Side-chain changes in an antibody Fv designed against Darcynin 1

The target was Darcynin 1, a protein from Bacteroidota. Its site spanned helices, strands and connecting loops, with hydrophobic patches lying among charged and polar residues.

Target sequence: MNYTIILLVKATPQWLTLPRPERDLFVQTEVRAVLDKFADQCSIRLFDCDFTHAHVSDFMIIETTNLEQYSYLIGYLRESKTLAVPYFEIKDIIVGVPNNFRGPMNIDDIRQAG

Starting Fv: VH: QVQLVQSGAEVKKPGSSVKVSCKASGGSISDGRISWVRQAPGQGLEWMGWIKPFPGSINYAQKFQGRVIITADESSNTAYMELNSLKSEDTAVYYCAKLTVIDWEIGGMTIHKYKEIWGQGTMVTVSS VL: DIVLTQTPLSLPVSLGDQASISCRSSQSLVLFFGNNYLHWYLQKPGQSPKLLIYKASNRASGVPDRFSGSGSGTDFTLKISRVEAEDLGVYFCSQDTFPPLRTFGAGTKLELK

Modelled complex:
């Protein structure tokens, strides 16, 4: 089963007070190091939403078929400066499955019910 | 440049075991996924299992569950595959393959890397 | 398990010919963010397999642009625009969708007429 996980976070003052070159270096080294360890089983996209949301600055969409690998990923993020300083606070975690697991609709069944 | 060097050819009797080594150089075995794949003479490729030394995950193909043991030793930068209760149909070349994936997007930065390096293969012959 | 069926099993060619190899999957290989987790390998005689194409259409590092991959879902194609002597060997398709379970097609032998 392919799980979709949405990790909602808010940048902290500790992050926002860093000079831009330090923030860029942190992403390119520390964030990448964690993400690369799981990239074979957890596909990840990161989004900026600070301009449209008062309580969430960024979110991460993670697709995986292996929730154990996701659990290691989040564990390493929690131990890293990203979440331990913290540079970002977790606001929510949303886990979903594909809506098609309910099965296809049969049009003949609908006609009979009408 | 990452390279994988496997142990030498072996001749084994039915019922015995074999342990094939796969030593990495130019990179760590802990930064990827190592699969074991075999190829009987004149036949196709058959996946046996994989190990992620970090964080320590292992998965075996169902056909080999209970007969194969895949391990890794980070101090020697070497992965191992042990196959027990050998039969003549286990005669094959055994390969290790290391997969390294980068596949994520941050802002306007997209990074895609998919690199797989194979060892030279180890011939295992099972005969009475 | 996902079964990959390659056609043809043997493909005789002359150098300079266009070649086309098919791989059909028993299940859809669409996975993370709509990507197709179908890969192509070339194994030359006496050598290990070498990755040519990953995720249906992406050439691996160092692979000439005469190789192209296409397809989606269950049907995939590898094309060679002008066959060279170094392209001869056995081509395999492979998938690694669930969990990183891998299966391989039976292979297509590209050989001189």

Binder residues are marked HC (heavy chain) or LC (light chain), with sequential numbering along each; unmarked residues belong to the target. All structures and binding effects described here were computed, and none was measured. Each step was made on and compared with the baseline, the best design up to that point.

In step 1, HC E105W/G107A with LC F32L gave a far poorer predicted binder. The backbone of HC Glu105 had paired with Ile44 and Leu46, while LC Phe32 had covered Asn2, Gln41, Ser43 and Glu63 through Thr65. The variant could not be placed reliably on the target, so the loss could not be traced to one change.

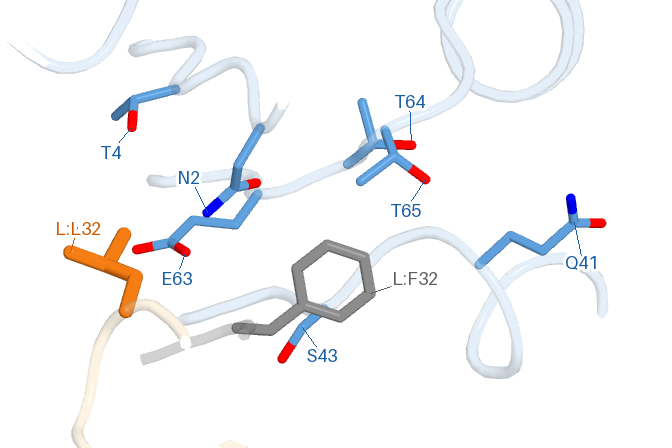
LC F32L overlaid on the earlier pose near Asn2, Ser43 and Glu63, with the old side chain gray, the new one orange and target residues blue. These views use one predicted model apiece and draw its polar contacts as dashes; a bond that most other predictions lack is treated as absent in the text.

Step 2, HC K115E, improved predicted binding and became the baseline. Neither side chain at this CDR-H3 position held a lasting contact with the target, so the contacts did not explain the benefit of reversing the charge.

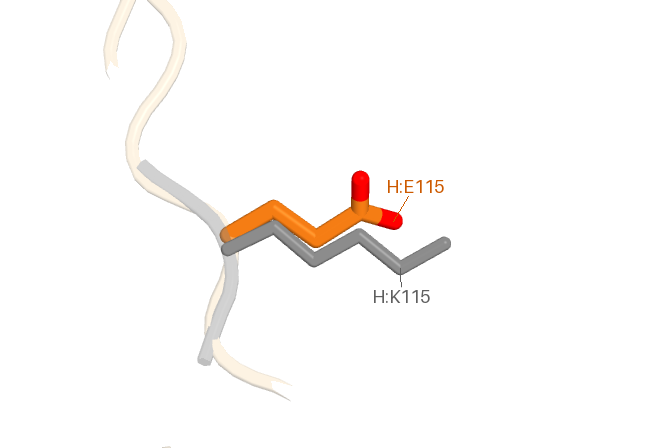
HC K115E, with no target residue near enough to draw.

HC I106W, in step 3, left predicted binding essentially unchanged and was set aside. In CDR-H3, isoleucine had rested against Leu46, and tryptophan reached Val27 and Val31 as well. This hydrophobic patch apparently had room for the larger ring, although covering more of it brought no clear gain.

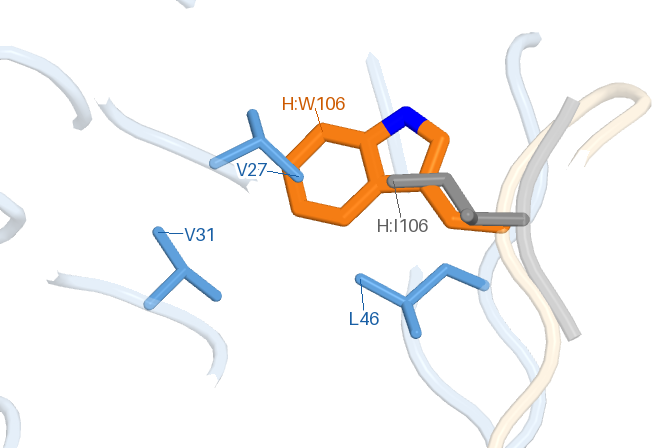
HC I106W beside Val27, Val31 and Leu46.

Step 4 combined HC I106W/M109Q/I111L with LC P99D and produced a better predicted binder, so all four changes were carried forward. HC Trp106 lay against Val27 and Leu46, and HC Gln109 hydrogen-bonded to Gln28 where methionine had made no steady contact. HC Leu111 and LC Asp99 only grazed the target, and HC Trp104 lost its hydrogen bond to Asp36. Since HC I106W alone had been neutral, the gain presumably required another of the changes, perhaps the new amide pairing.

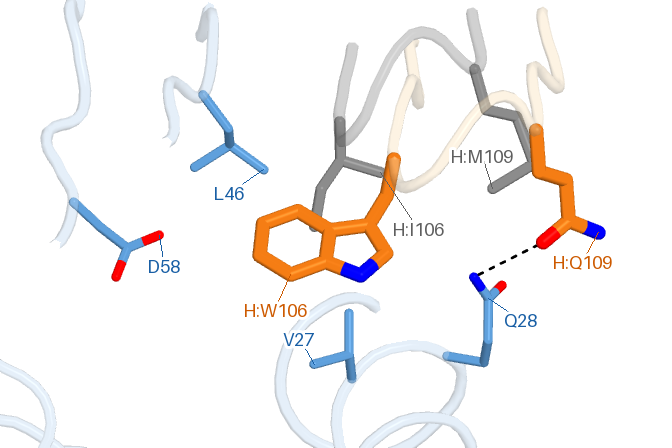
HC I106W/M109Q near Val27, Gln28 and Leu46.

With HC D31E/F54W/L99K and LC F32V in step 5, predicted binding was sharply reduced. Two well-used rings were replaced: LC Phe32, and HC Phe54 of CDR-H2, which had sat against Lys37, Phe38 and Tyr76. Shrinking one or enlarging the other may have spoiled the fit, but no dependable complex emerged to show this.

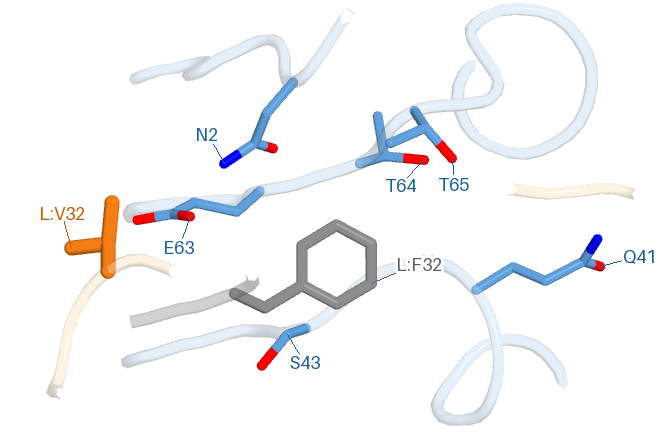
LC F32V overlaid on the earlier pose near Asn2, Gln41 and Glu63.

Step 6, HC S57D with LC A60Q/T97G, was expected neither to help nor to hurt, and the baseline stood. HC Asp57 kept serine's hydrogen bond to Gln69 but brought a negative charge close to Glu68. Elsewhere, HC Asp103 and HC Trp104 gained hydrogen bonds while LC Phe98 lost its packing, so gains and losses may have cancelled.

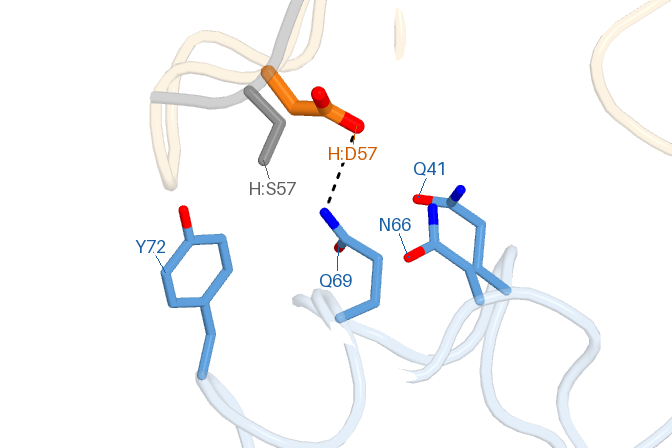
HC S57D near Asn66, Gln69 and Tyr72.

HC P53L in step 7 made little difference to predicted binding and was not kept. Neither residue engaged the target steadily. The CDR-H2 neighbours lost contacts with Phe38 and Gln69, possibly offset by new hydrogen bonds from HC Asp103 to Ser43 and Arg45.

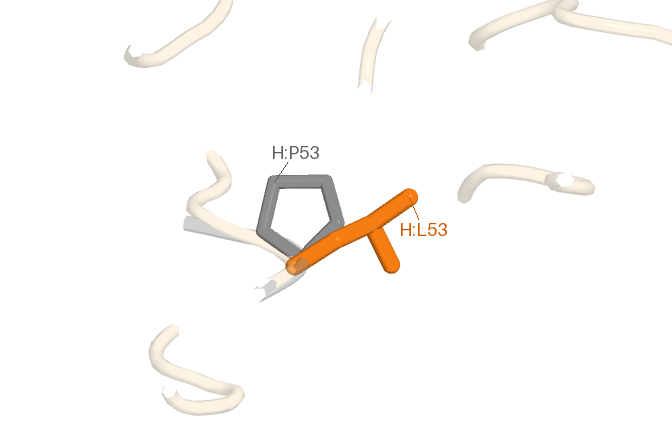
HC P53L, with no target residue within drawing distance.

Step 8, HC F54L/S57A/D103S with LC F33P, yielded a much poorer predicted binder. In CDR-L1, LC Phe33 had lain across Ser43, Ile44, Arg45, Ile61 and Glu63, with a backbone hydrogen bond to Glu63. Proline has neither an aromatic ring nor a backbone NH, making it a plausible cause. However, the HC Phe54 ring and HC Ser57 hydroxyl were also removed, and the variant's placement was uncertain.

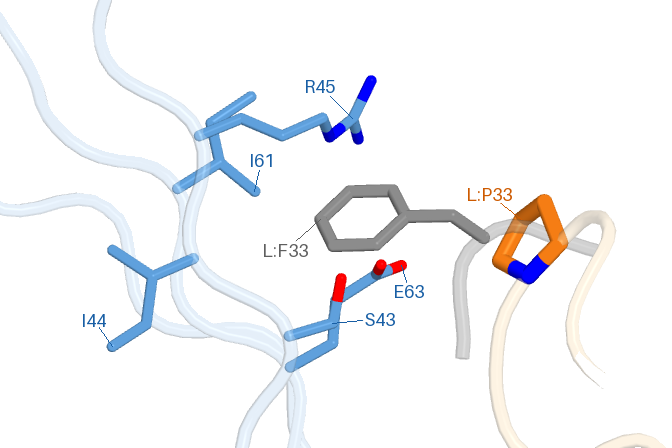
LC F33P with Ser43, Arg45, Ile61 and Glu63.

The single change of step 9, HC W106F, was expected to hurt severely. Tryptophan had covered Val27 and Leu46, whereas phenylalanine gave no trustworthy binding arrangement. Smaller size alone seemed an inadequate explanation, because isoleucine had matched tryptophan in an earlier baseline; shape or the surrounding changes may have mattered.

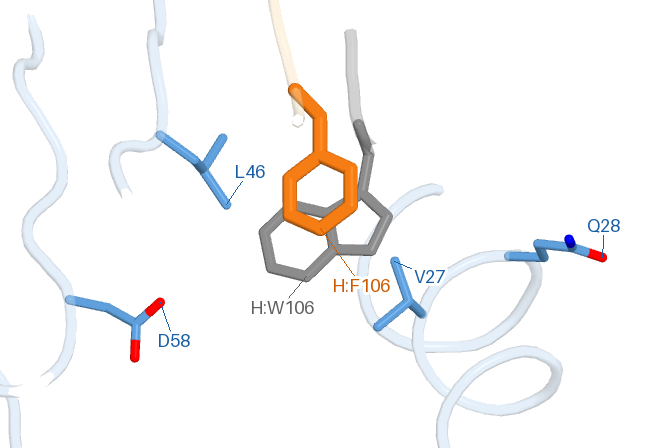
HC W106F with Val27, Gln28 and Leu46.

In step 10, HC D31Y/S57W/V101T with LC F32Y greatly reduced predicted binding. The new aromatics all found partners: HC Tyr31 bonded to Lys37, HC Trp57 leaned on Glu68 and Gln69, and LC Tyr32 bonded to the Thr65 backbone. Against this, HC position 57 lost its hydrogen bond to Gln69, HC Thr101 lacked valine's contact with Ala39, HC Lys52 no longer bonded to Gln41, and HC Phe54 left Lys37. The added bulk may have displaced more useful interactions.

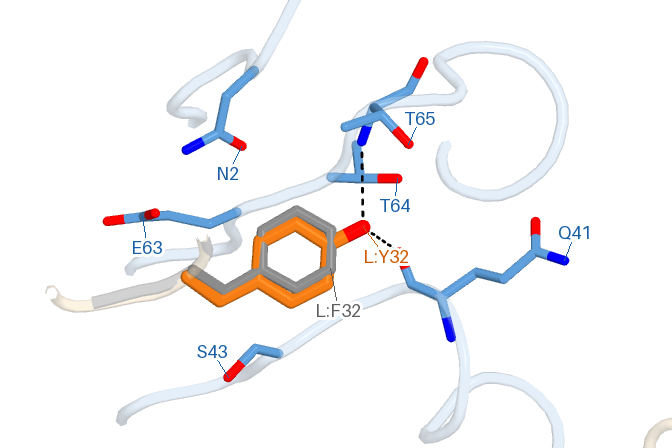
LC F32Y near Asn2, Glu63 and Thr65.

LC F33L alone, in step 11, made a poorer predicted binder. Of the five residues that phenylalanine had covered, leucine retained only Arg45, and the backbone bond to Glu63 disappeared. A broad, flat ring appeared to suit this strand surface better than a branched aliphatic group.

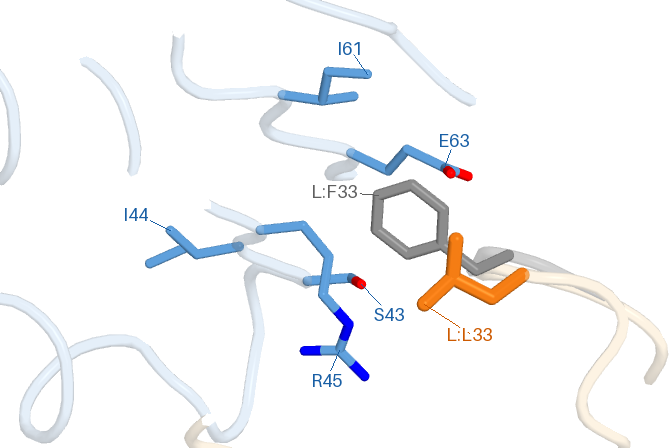
LC F33L beside Arg45, Ile61 and Glu63.

Step 12 introduced HC D31E/P55F/L99F and LC L31I, and predicted binding fell steeply. HC Pro55 had nestled against Phe38 and Tyr72, and LC Leu31 against Asn2, while the other two positions had scarcely met the target. Replacing a compact, rigid proline may have distorted CDR-H2, though the modelled complex was too uncertain to confirm it.

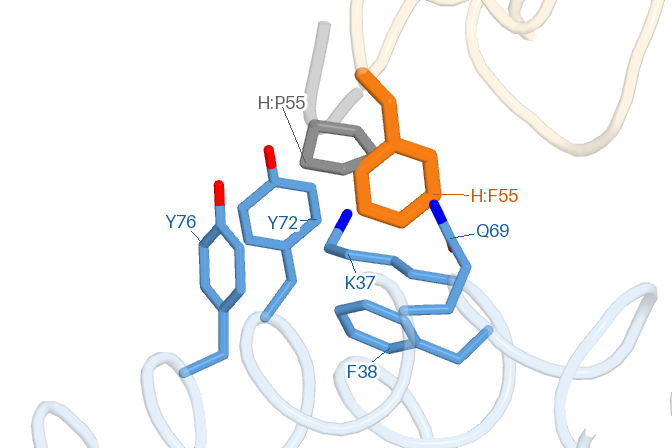
HC P55F with Phe38, Tyr72 and Tyr76.

HC S57Y/L111Y with LC F33L, step 13, was expected to hurt considerably. HC Tyr57 traded the Gln69 hydrogen bond for bonds to Asn66 and Glu68, and HC Tyr111 settled against Arg32. Meanwhile, LC Leu33 reached only Arg45 and Glu63, and both HC Phe54 and HC Pro55 lost Phe38. The leucine, unfavorable by itself, probably accounted for part of the decline.

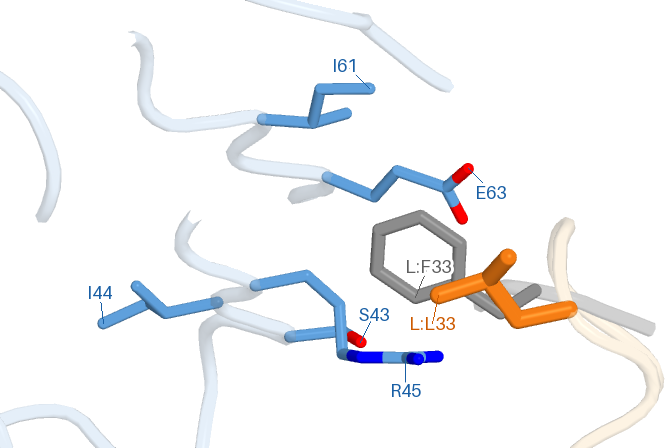
LC F33L near Ser43, Arg45 and Glu63.

In step 14, LC F32Q reduced predicted binding. Glutamine formed hydrogen bonds to Ser43 and the Gln41 backbone but gave up the ring's packing against Asn2, Thr64 and Thr65, and HC Lys52 lost its bond to Gln41. Even on this polar patch, broad coverage seemed worth more than added hydrogen bonds.

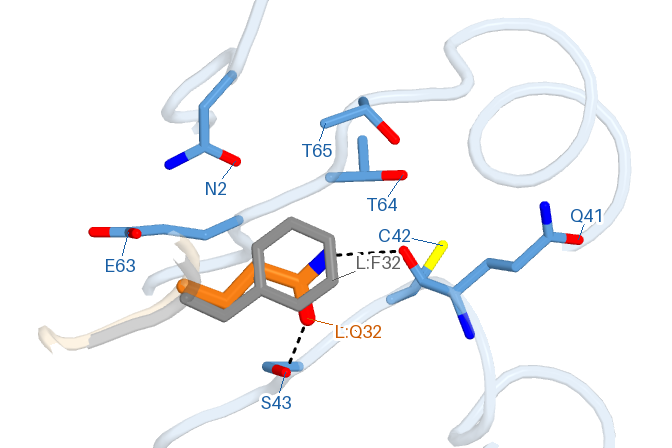
LC F32Q among Asn2, Gln41, Ser43 and Glu63.

Step 15, HC S57T/E116D with LC L101S, gave a better predicted binder and was adopted as the baseline. HC Thr57 preserved a hydroxyl and the bond to Gln69, while the other two positions had no steady target contact before or after. HC Asp103 gained hydrogen bonds to Ser43 and Arg45, and HC Trp104 regained its bond to Asp36, although some LC packing was lost. The benefit may have come indirectly from better seating of CDR-H3, but no single change could be credited.

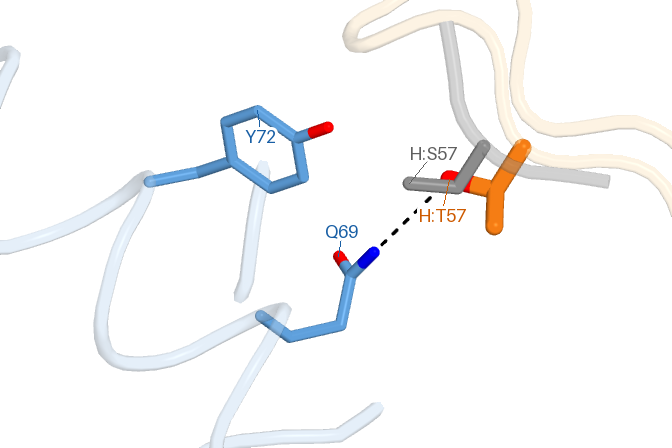
HC S57T beside Gln69 and Tyr72.

After HC R33I/F54L/E105P and LC Y37N in step 16, predicted binding was much reduced. These changes removed the HC Arg33 charge that had paired with Asp40 and the HC Phe54 ring, and put a proline between the two contacting tryptophans of CDR-H3. Any of these could have mattered, and no reliable structure was available to separate them.

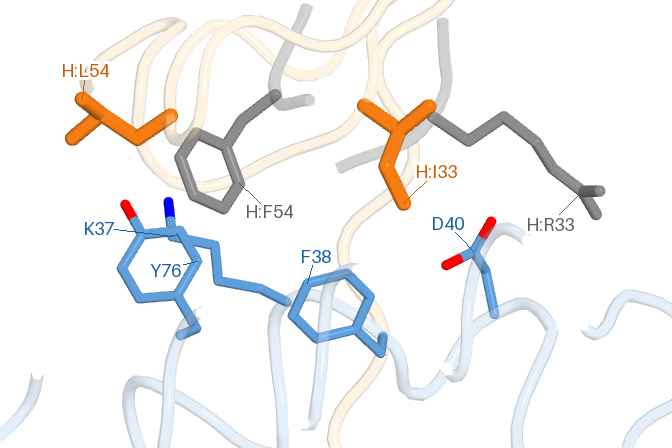
HC R33I/F54L with Lys37, Phe38, Asp40 and Tyr76.

HC K52R, step 17, was a poorer predicted binder. The CDR-H2 lysine had combined a salt bridge to Asp40 with hydrogen bonds to Gln41, Gln69 and the Lys37 backbone. Arginine kept the salt bridge but none of those hydrogen bonds, suggesting that the site suited lysine's compact ammonium group as well as its charge.

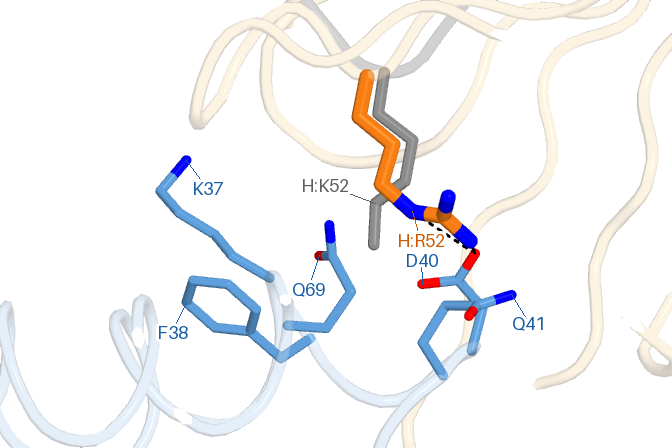
HC K52R among Lys37, Asp40, Gln41 and Gln69.

The best design was that of step 15, carrying HC S57T/I106W/M109Q/I111L/K115E/E116D and LC P99D/L101S. It was a far better predicted binder than the starting Fv, with an interface modelled at moderate confidence.

Final Fv: VH: QVQLVQSGAEVKKPGSSVKVSCKASGGSISDGRISWVRQAPGQGLEWMGWIKPFPGTINYAQKFQGRVIITADESSNTAYMELNSLKSEDTAVYYCAKLTVIDWEWGGQTLHKYEDIWGQGTMVTVSS VL: DIVLTQTPLSLPVSLGDQASISCRSSQSLVLFFGNNYLHWYLQKPGQSPKLLIYKASNRASGVPDRFSGSGSGTDFTLKISRVEAEDLGVYFCSQDTFDPSRTFGAGTKLELK

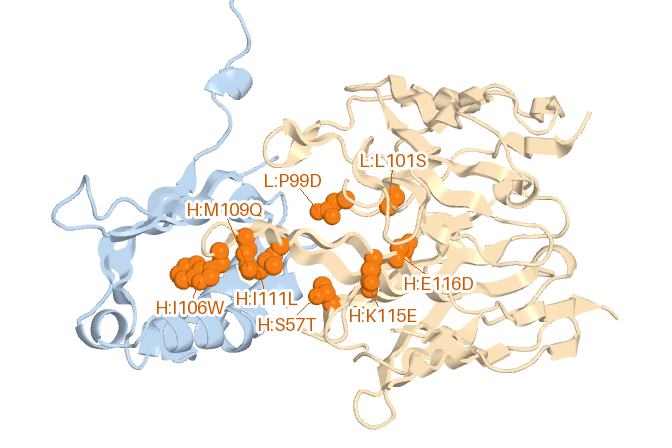
The final complex, with the target pale blue, the binder pale orange and side chains that differ from the start as orange spheres.

Overall, the predictions favored phenylalanines at LC 32 and 33, spread over the surface around Ser43 and Glu63, lysine at HC 52 beside Asp40, and tryptophan rather than phenylalanine at HC 106 against Val27 and Leu46. Single changes supported each of these preferences. Less direct evidence favored HC Arg33 opposite Asp40, HC Phe54 and HC Pro55 against Phe38, and a small hydroxyl side chain at HC 57 facing Gln69. HC Trp104 made extensive hydrophobic contacts but was never varied. The predictions disfavored replacing the CDR-L1 rings with smaller or polar groups, exchanging HC Lys52 for arginine and, though seen only in combinations, adding aromatic bulk at HC 54, 55 or 57. Every predicted gain left the CDR-L1 rings and the partners of Asp40 intact, and included changes at positions with little or no previous target contact.